The target is a DUF2141 domain-containing protein from Rhodomicrobium. The site is made mostly of loops, including the aromatic C-terminal tail, and the binder placed against it is a nanobody.

Target sequence: MSVRILPAAAAAFLGCGLASAAAAADLTIAIDGLRSDKGEVKLCVFSAETSNKAAFPDCVTGRPVKQGSAVIRGGKVVVTYSSLKPGVYAVASIHDENGDGKLGTNLVGIPTEGIGVSNNPTLFGKPDFAKSAFEIAGNTRIAITAKYFF

Starting nanobody: QVQLVESVGGLVQPGDSLRLSCAASGPTFSIILIAWFRQVPGKEREFVSHIFASGSTEYADSVEGRFTISRDSAKRTVYLQMNTLAPEDTAAYYCAAFTPKPDSSNPFDWAASWGQGTLVTVSS

Folding the sequences together gives this model.
């Protein structure tokens, strides 16, 4: 018995519960150019929709949608994050050689640890979210090359 | 305060080479990078190349393969070797040193010190 048409009540369910959800996507982040296997890489994934873009690349105030750390093998890291909605994202990472969870600096404030940013933009101070941004439409792989200021 | 002195530029023919230098003085150990920019009158200053304290380099697409940035740490000098020069390379060339801002906890909050600029003219 599948032909019960309720003329008024059926309209209330129209459209919102039957929209095909955009498929959740995997993001694989490959980082190379790490100068040693010492310590670990800390990564943060920022969503243009839900993260604080103005705070990019700060993982504390930037409200990233994914974050974590990864073990370095042969100067390389590969990390996969799942359950990302289609959209625009940026990734920031640091090579935390000393294990303090922060970008290391010398006594005058020059960064001494490695940084990797999606799209590998030219680094003139703070990485620009817009230049770091890439689209996730389905399962996506990005490649980052670590850079060292000191 | 870091101060920068650029070499004299020049007038050259298409296909010629020219080497610019940028000598740094003051607290040079605080320099994160030294960059070259260029400016054609009536246009915005554009990036040419930079070199980090680590020795890593980056280039604008328009000069990659023709220009080489290098440094001599003993002389506190950065060089821009410009090969295969074309009329489109005619500009005022500026070096700039980027240092941490003194009252900022943000390691990416940098200040720039600029040289006075030097003119390079490539005949058309």
């Amino acid at each position: 018995m599948s032909v019960r048409i309720l003329p008024a009540a059926a309209a209330a369910f129209l459209g919102c519960g039957l929209a095909s959800a955009a498929a959740a996507a995997d993001l694989t982040i490959a980082i190379d150019g790490l100068r040693s296997d010492k310590g670990e890489v800390k990564l943060c994934v920022f969503s243009a929709e839900t993260s604080n873009k103005a705070a990019f690349p700060d993982c504390v105030t930037g409200r990233p949608v994914k974050q974590g750390s990864a073990v370095i093998r042969g100067g390389k890291v590969v990390v996969t994050y799942s359950s990302l909605k289609p959209g625009v994202y940026a990734v920031a990472s640091i090579h935390d050689e000393n294990g303090d969870g922060k970008l290391g600096t010398n006594l005058v404030g020059i960064p001494t640890e490695g940084i990797g940013v999606s799209n590998n933009p030219t680094l003139f101070g703070k990485p620009d979210f817009a230049k770091s941004a890439f689209e996730i439409a389905g399962n996506t792989r990005i490649a980052i090359t670590a850079k060292y200021f000191f | 305060q870091v101060q920068l002195v650029e070499s004299v530029g020049g007038l050259v023919q298409p296909g010629d080479s020219l080497r610019l230098s940028c000598a740094a003085s003051g607290p040079t150990f605080s320099i994160i990078l030294i960059a070259w920019f260029r400016q054609v009158p009536g246009k915005e200053r554009e990036f040419v190349s930079h070199i980090f304290a680590s020795g890593s380099t980056e280039y604008a697409d328009s000069v990659e393969g023709r220009f080489t940035i290098s440094r001599d740490s003993a002389k506190r000098t950065v060089y821009l070797q410009m090969n295969t020069l074309a009329p489109e390379d005619t500009a005022a060339y500026y070096c700039a040193a980027f240092t941490p801002k003194p009252d900022s906890s943000n390691p990416f909050d940098w200040a720039a010190s600029w040289g006075q600029g030097t003119l390079v003219t490539v005949s058309s």

Every structure and every verdict on binding here is computed, not measured. Numbering runs sequentially along each chain, not by an antibody scheme.

The first round tries Leu33Trp in CDR1, where the leucine rests against the target's Phe124. The variant is expected to be a weaker binder than the starting design. The model cannot place it reliably, perhaps because an indole needs more room than Phe124 leaves.

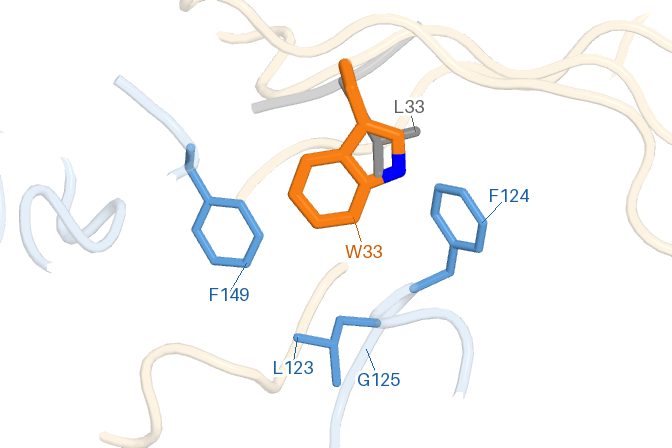
Leu33Trp is shown with the old side chain in gray, the new one in orange, and target Leu123, Phe124, Gly125 and Phe149 in blue. Here and below, any dashes link polar atoms that lie close in one sampled model; some don't hold up in repeat predictions, and the text doesn't count them.

Next door, Ile32Trp replaces a side chain touching the target's Ile110 and Phe149. Predicted affinity is lower, and no dependable pose emerges. The space between those hydrophobic residues may suit a compact side chain better than a broad ring.

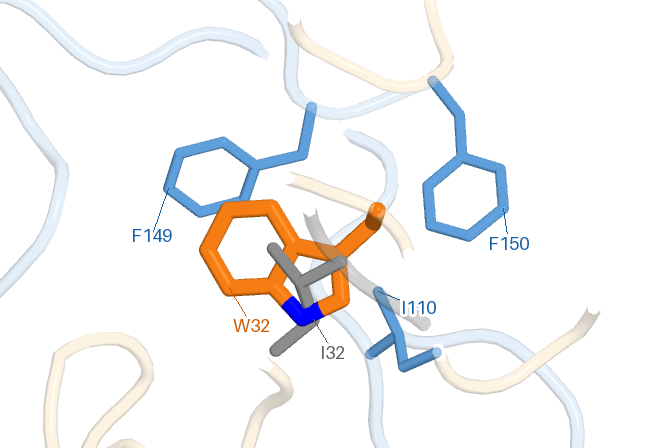
Ile32Trp appears beside target Ile110, Phe149 and Phe150.

In CDR3, Trp110Met changes a residue lying against target Phe124, Gly125 and Phe149. This is predicted to destabilize the complex. The new contacts are uncertain, but a thin, flexible methionine probably cannot cover the surface that the indole does.

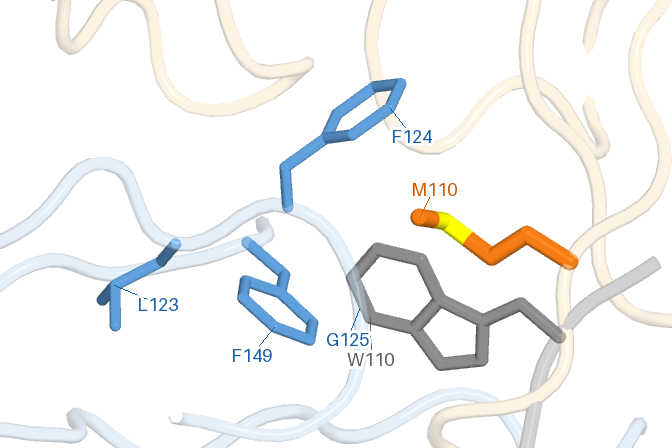
Trp110Met is drawn with target Phe124, Gly125 and Phe149.

Pro107His, also in CDR3, alters a contact with the target's Leu103. Predicted affinity is about the same, and the proline stays. Histidine touches target Thr105 instead, so one contact may simply make up for the other.

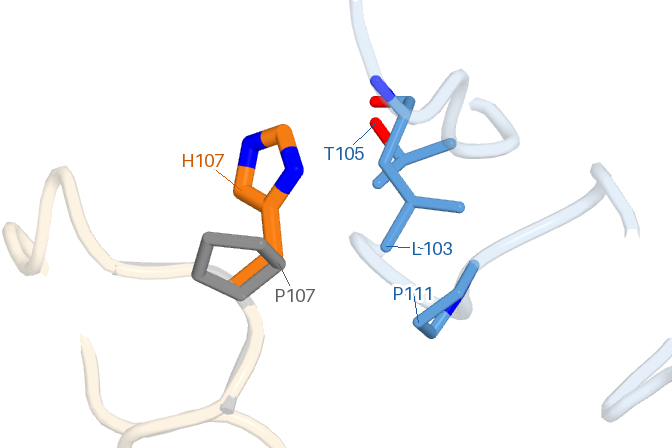
Target Leu103, Thr105 and Pro111 are shown around Pro107His.

Ala35Ile enlarges a CDR1 residue that only grazes target Phe124. By the model, this variant is less likely to bind, and its placement is unclear. The small alanine may be leaving room that the target's ring needs.

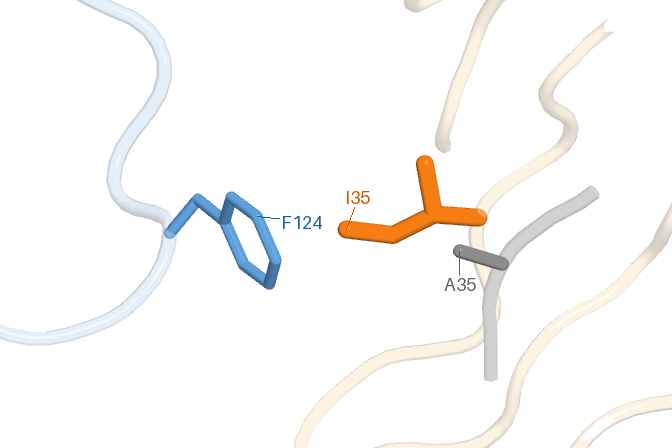
Ala35Ile is shown next to target Phe124.

With Ile32Tyr, a phenol replaces the isoleucine that meets target Ile110 and Phe149. The result is expected to be a weaker binder, with no trustworthy pose. As with tryptophan, the ring may be too bulky here.

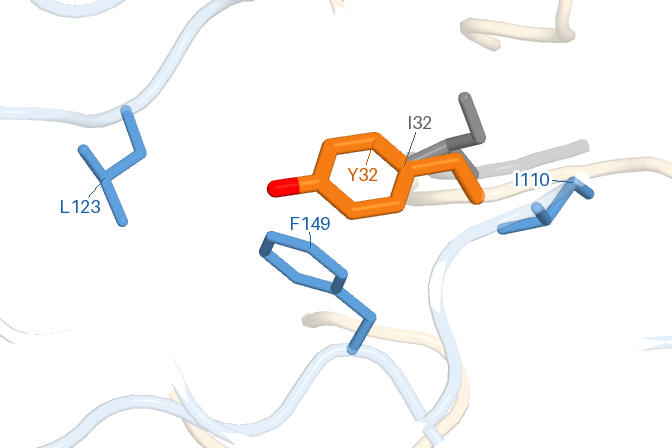
Ile32Tyr appears with target Ile110, Leu123 and Phe149.

Ile31Asp puts a charge at a CDR1 position that just brushes the target's Ile110. Predicted affinity drops, and the model settles on no clear arrangement. One plausible cost is stripping water from a carboxylate beside a nonpolar loop.

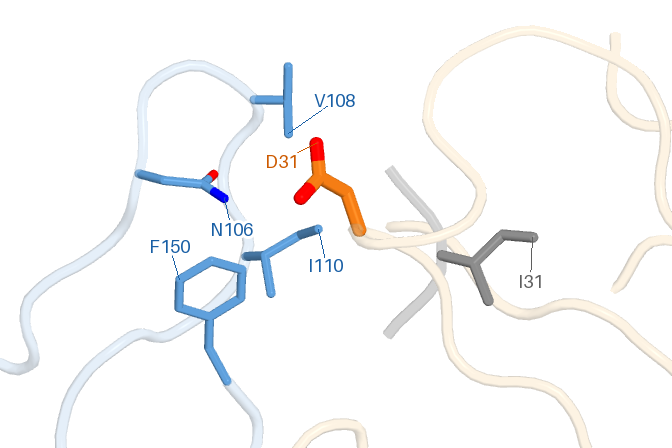
Ile31Asp is laid onto the earlier design's pose, near target Asn106, Val108, Ile110 and Phe150.

In CDR2, Glu58Arg reverses the charge of a residue that touches target Thr122 and forms a salt bridge with target Lys147. The substitution is predicted to destabilize the complex. There is no reliable pose, but trading attraction to the lysine for repulsion is a likely cause.

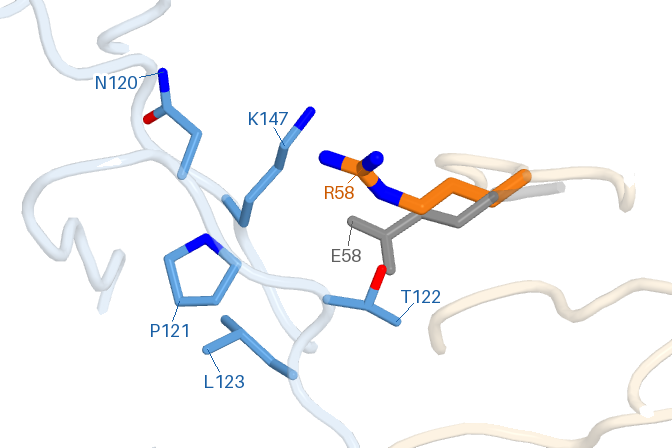
Glu58Arg is drawn among target residues including Thr122 and Lys147.

Phe108Val shrinks a CDR3 residue that contacts target Leu103, Ile115, Gly125, Lys126, Pro127 and Phe149 and shares a backbone hydrogen bond with that lysine. The model finds binding less likely and leaves the geometry unresolved. Valine is presumably too short to span this patch.

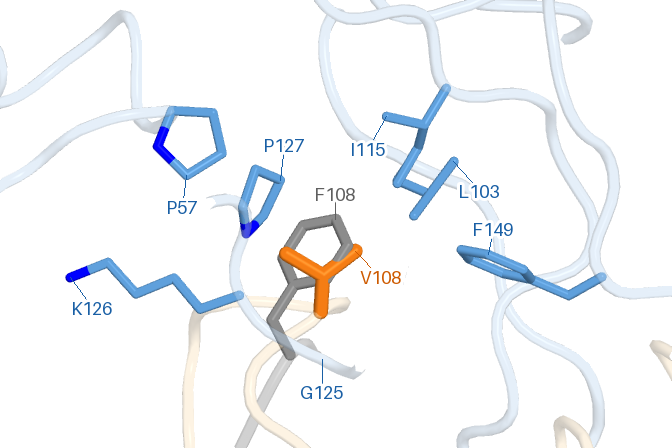
Phe108Val is shown with target residues including Leu103, Ile115, Lys126 and Pro127.

The starting nanobody is still the best design so far when Ala53Glu is tried in CDR2. The alanine makes a backbone-to-backbone hydrogen bond with target Phe149. Predicted affinity is higher, and the substitution is carried forward. Glutamate keeps that bond and also lies against target Phe150, while the binder's Phe108 loses contact with target Leu103. The gain probably comes from a longer side chain reaching the terminal ring.

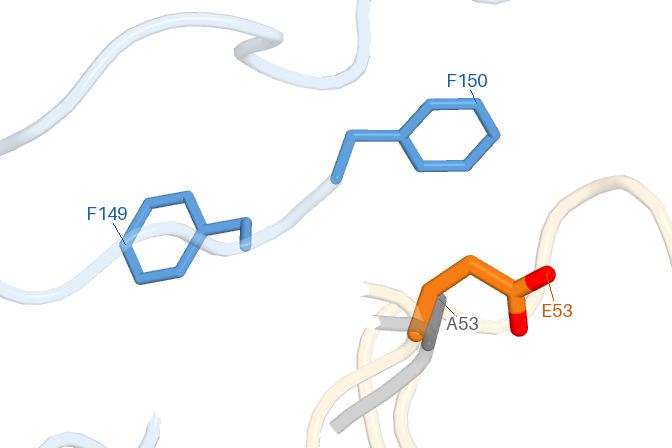
Ala53Glu appears beside target Phe149 and Phe150.

Glu53Asp then shortens this residue, which bonds to target Phe149 and touches Phe150, by one methylene. Expected binding is essentially unchanged, so glutamate remains. Aspartate makes the same contacts, suggesting that either length reaches far enough.

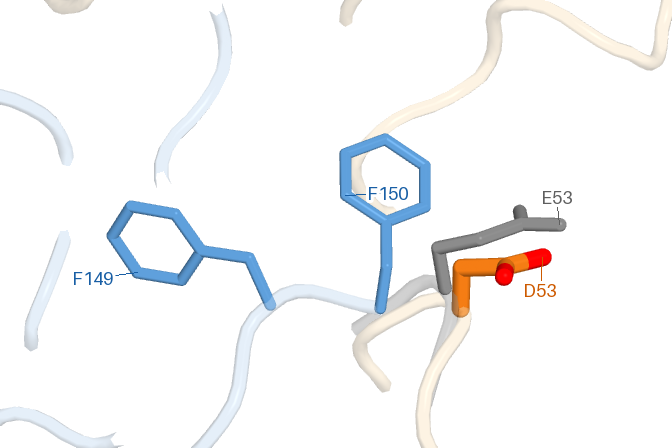
Target Phe149 and Phe150 are drawn with Glu53Asp.

Pro107Trp replaces a proline that, in the best design so far, only skims target Gly109. This variant is expected to be a much weaker binder and cannot be placed with confidence. Since histidine is tolerated in the earlier background, the indole's size is a likelier problem than the loss of proline's rigidity.

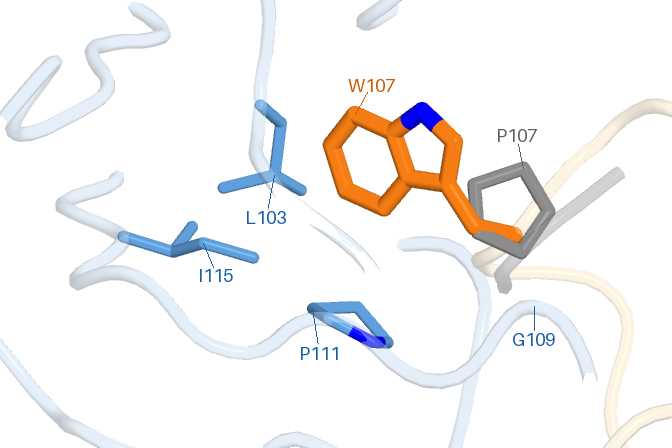
Pro107Trp is shown near target Leu103, Gly109, Pro111 and Ile115.

Phe98Leu swaps a CDR3 ring that sits against target Phe124 for an aliphatic side chain. Predicted affinity holds about level, and phenylalanine is retained. Leucine still meets Phe124, so hydrophobic contact may matter more here than aromaticity. Other contacts shift both ways: the binder's Ala96 reaches Phe124, for example, while its His50 lets go.

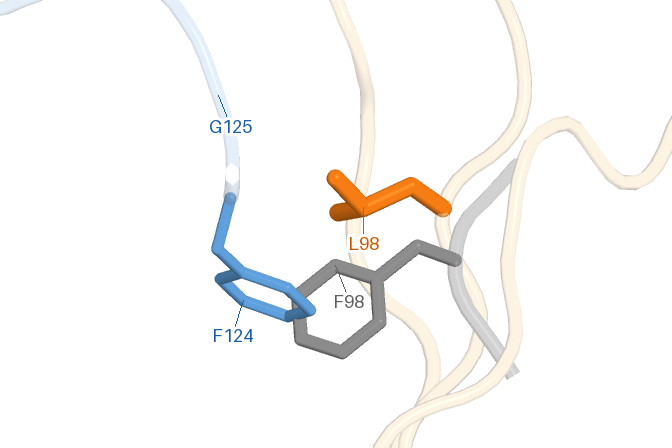
Phe98Leu appears with target Phe124 and Gly125.

Back in CDR2, Ser54Pro changes a serine that hydrogen-bonds to the backbones of target Tyr148 and Phe149 and rests against Tyr148 and Phe150. It is predicted to destabilize the complex severely, leaving no credible pose. Proline has neither a hydroxyl nor a backbone NH and restricts the loop's shape, so it probably disrupts the pairing with the target's tail.

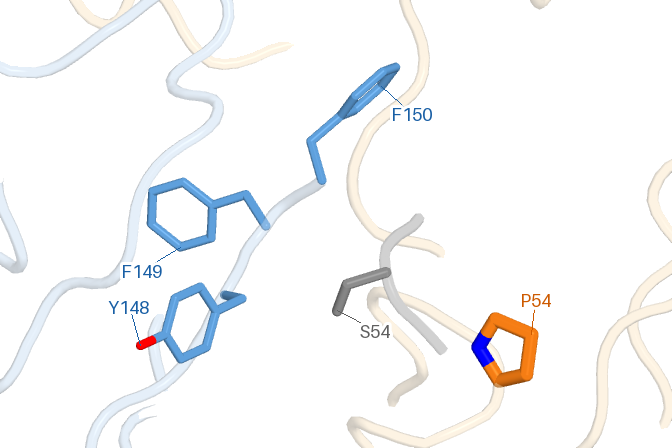
Ser54Pro is laid onto the earlier design's pose beside target Tyr148, Phe149 and Phe150.

Ile32Arg brings a long, charged side chain to CDR1, where the isoleucine now leans on target Phe149. By the model, binding is far less likely, and the new contacts cannot be read reliably. All three larger replacements at this position fare worse, which suggests limited room, and burying a charge may add to the cost.

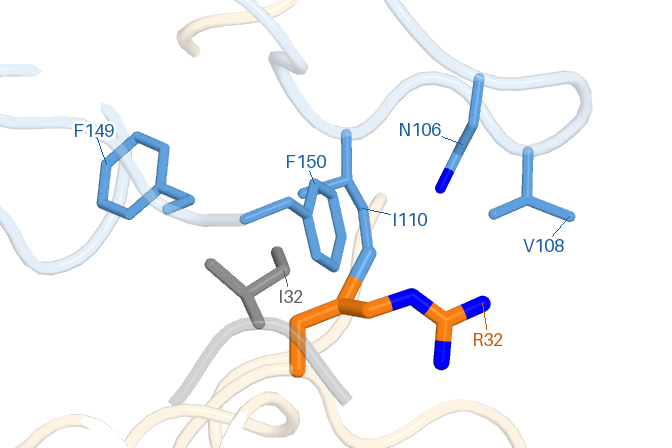
Ile32Arg is drawn with target Val108, Ile110, Phe149 and Phe150.

Ser54Asn puts an amide in place of the serine that bonds to the backbones of target Tyr148 and Phe149 and touches Tyr148 and Phe150. Predicted affinity is much higher, making Ala53Glu + Ser54Asn the best design so far. Asparagine preserves the hydrogen bonds and now nestles against Phe149 and Phe150. Elsewhere, the binder's Ile32 gains target Pro111, and its Pro107 and Phe108 regain target Leu103, though Phe108 leaves Phe149. Unlike proline, asparagine can still donate hydrogen bonds, and it may fit the tail more closely than serine does.

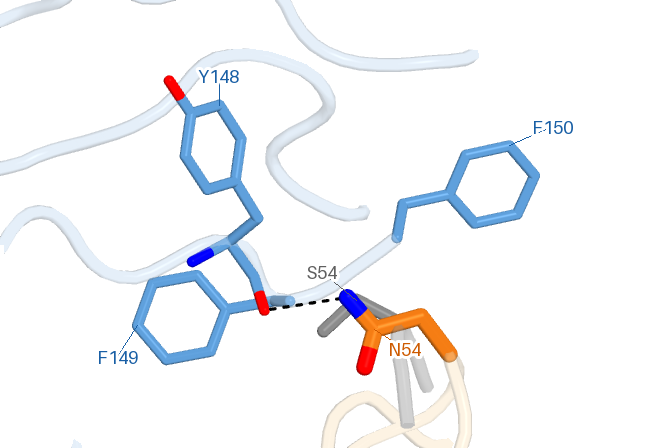
Ser54Asn is shown against target Tyr148, Phe149 and Phe150.

Phe52Arg exchanges a CDR2 ring in contact with target Phe149 for a positively charged side chain. The substitution is predicted to stabilize the complex greatly, and it is kept. Arginine still touches Phe149, lies along target Lys147 and hydrogen-bonds to the backbone of target Tyr148. The binder's Leu33 also reaches Phe149 and its Glu58 hydrogen-bonds to target Thr122, while its His50 loses target Phe124. The added interactions seem to outweigh having a like charge near Lys147, possibly because Glu58 offsets the repulsion.

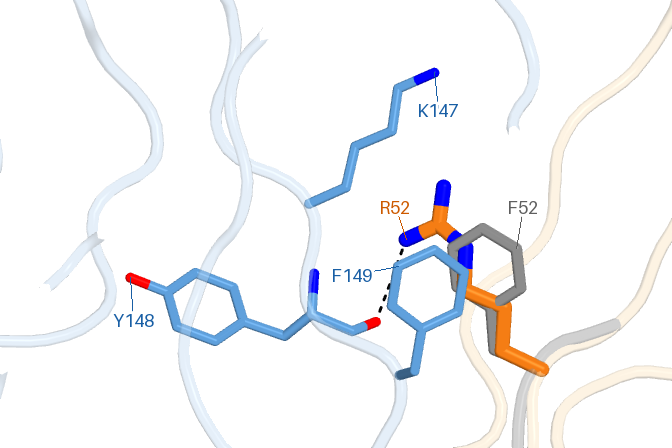
Phe52Arg appears with target Lys147, Tyr148 and Phe149.

The best design overall is Phe52Arg + Ala53Glu + Ser54Asn. It is expected to be a much stronger binder than the starting nanobody, and its interface is modelled with confidence.

Final nanobody: QVQLVESVGGLVQPGDSLRLSCAASGPTFSIILIAWFRQVPGKEREFVSHIRENGSTEYADSVEGRFTISRDSAKRTVYLQMNTLAPEDTAAYYCAAFTPKPDSSNPFDWAASWGQGTLVTVSS

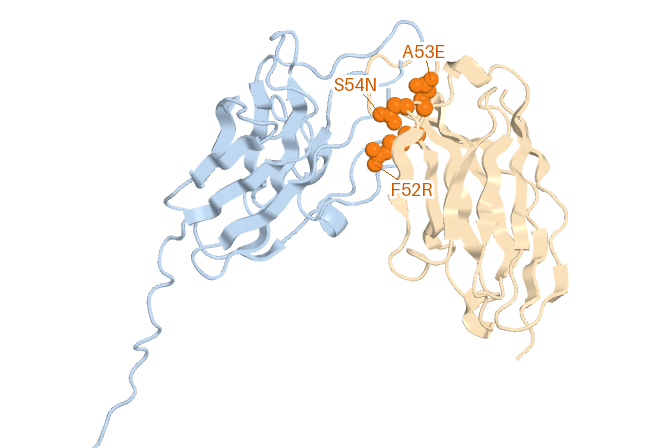
The whole final complex is shown with the target in pale blue, the binder in pale orange, and Phe52Arg + Ala53Glu + Ser54Asn as orange spheres.

For this target, the predictions favor a binder that covers Phe124 and Phe149 with hydrophobic side chains and hydrogen-bonds to the backbone of the C-terminal tail. In CDR2, that means arginine at 52 and asparagine at 54 to bond with the backbone of target Tyr148, glutamate or aspartate at 53 to reach target Phe150, and glutamate at 58 to pair with target Lys147. On the binder's hydrophobic face, they favor large aromatics at 108 and 110, aliphatic residues at 31 to 33, and a small alanine at 35. There is some latitude at 98, which accepts leucine, and at 107, which accepts histidine.

The predictions argue against extra bulk at binder positions 32, 33 and 35, tryptophan at 107, and smaller side chains at 108 and 110. They also disfavor aspartate at 31, arginine at 32 or 58, and proline at 54, where the binder's backbone pairs with the target's.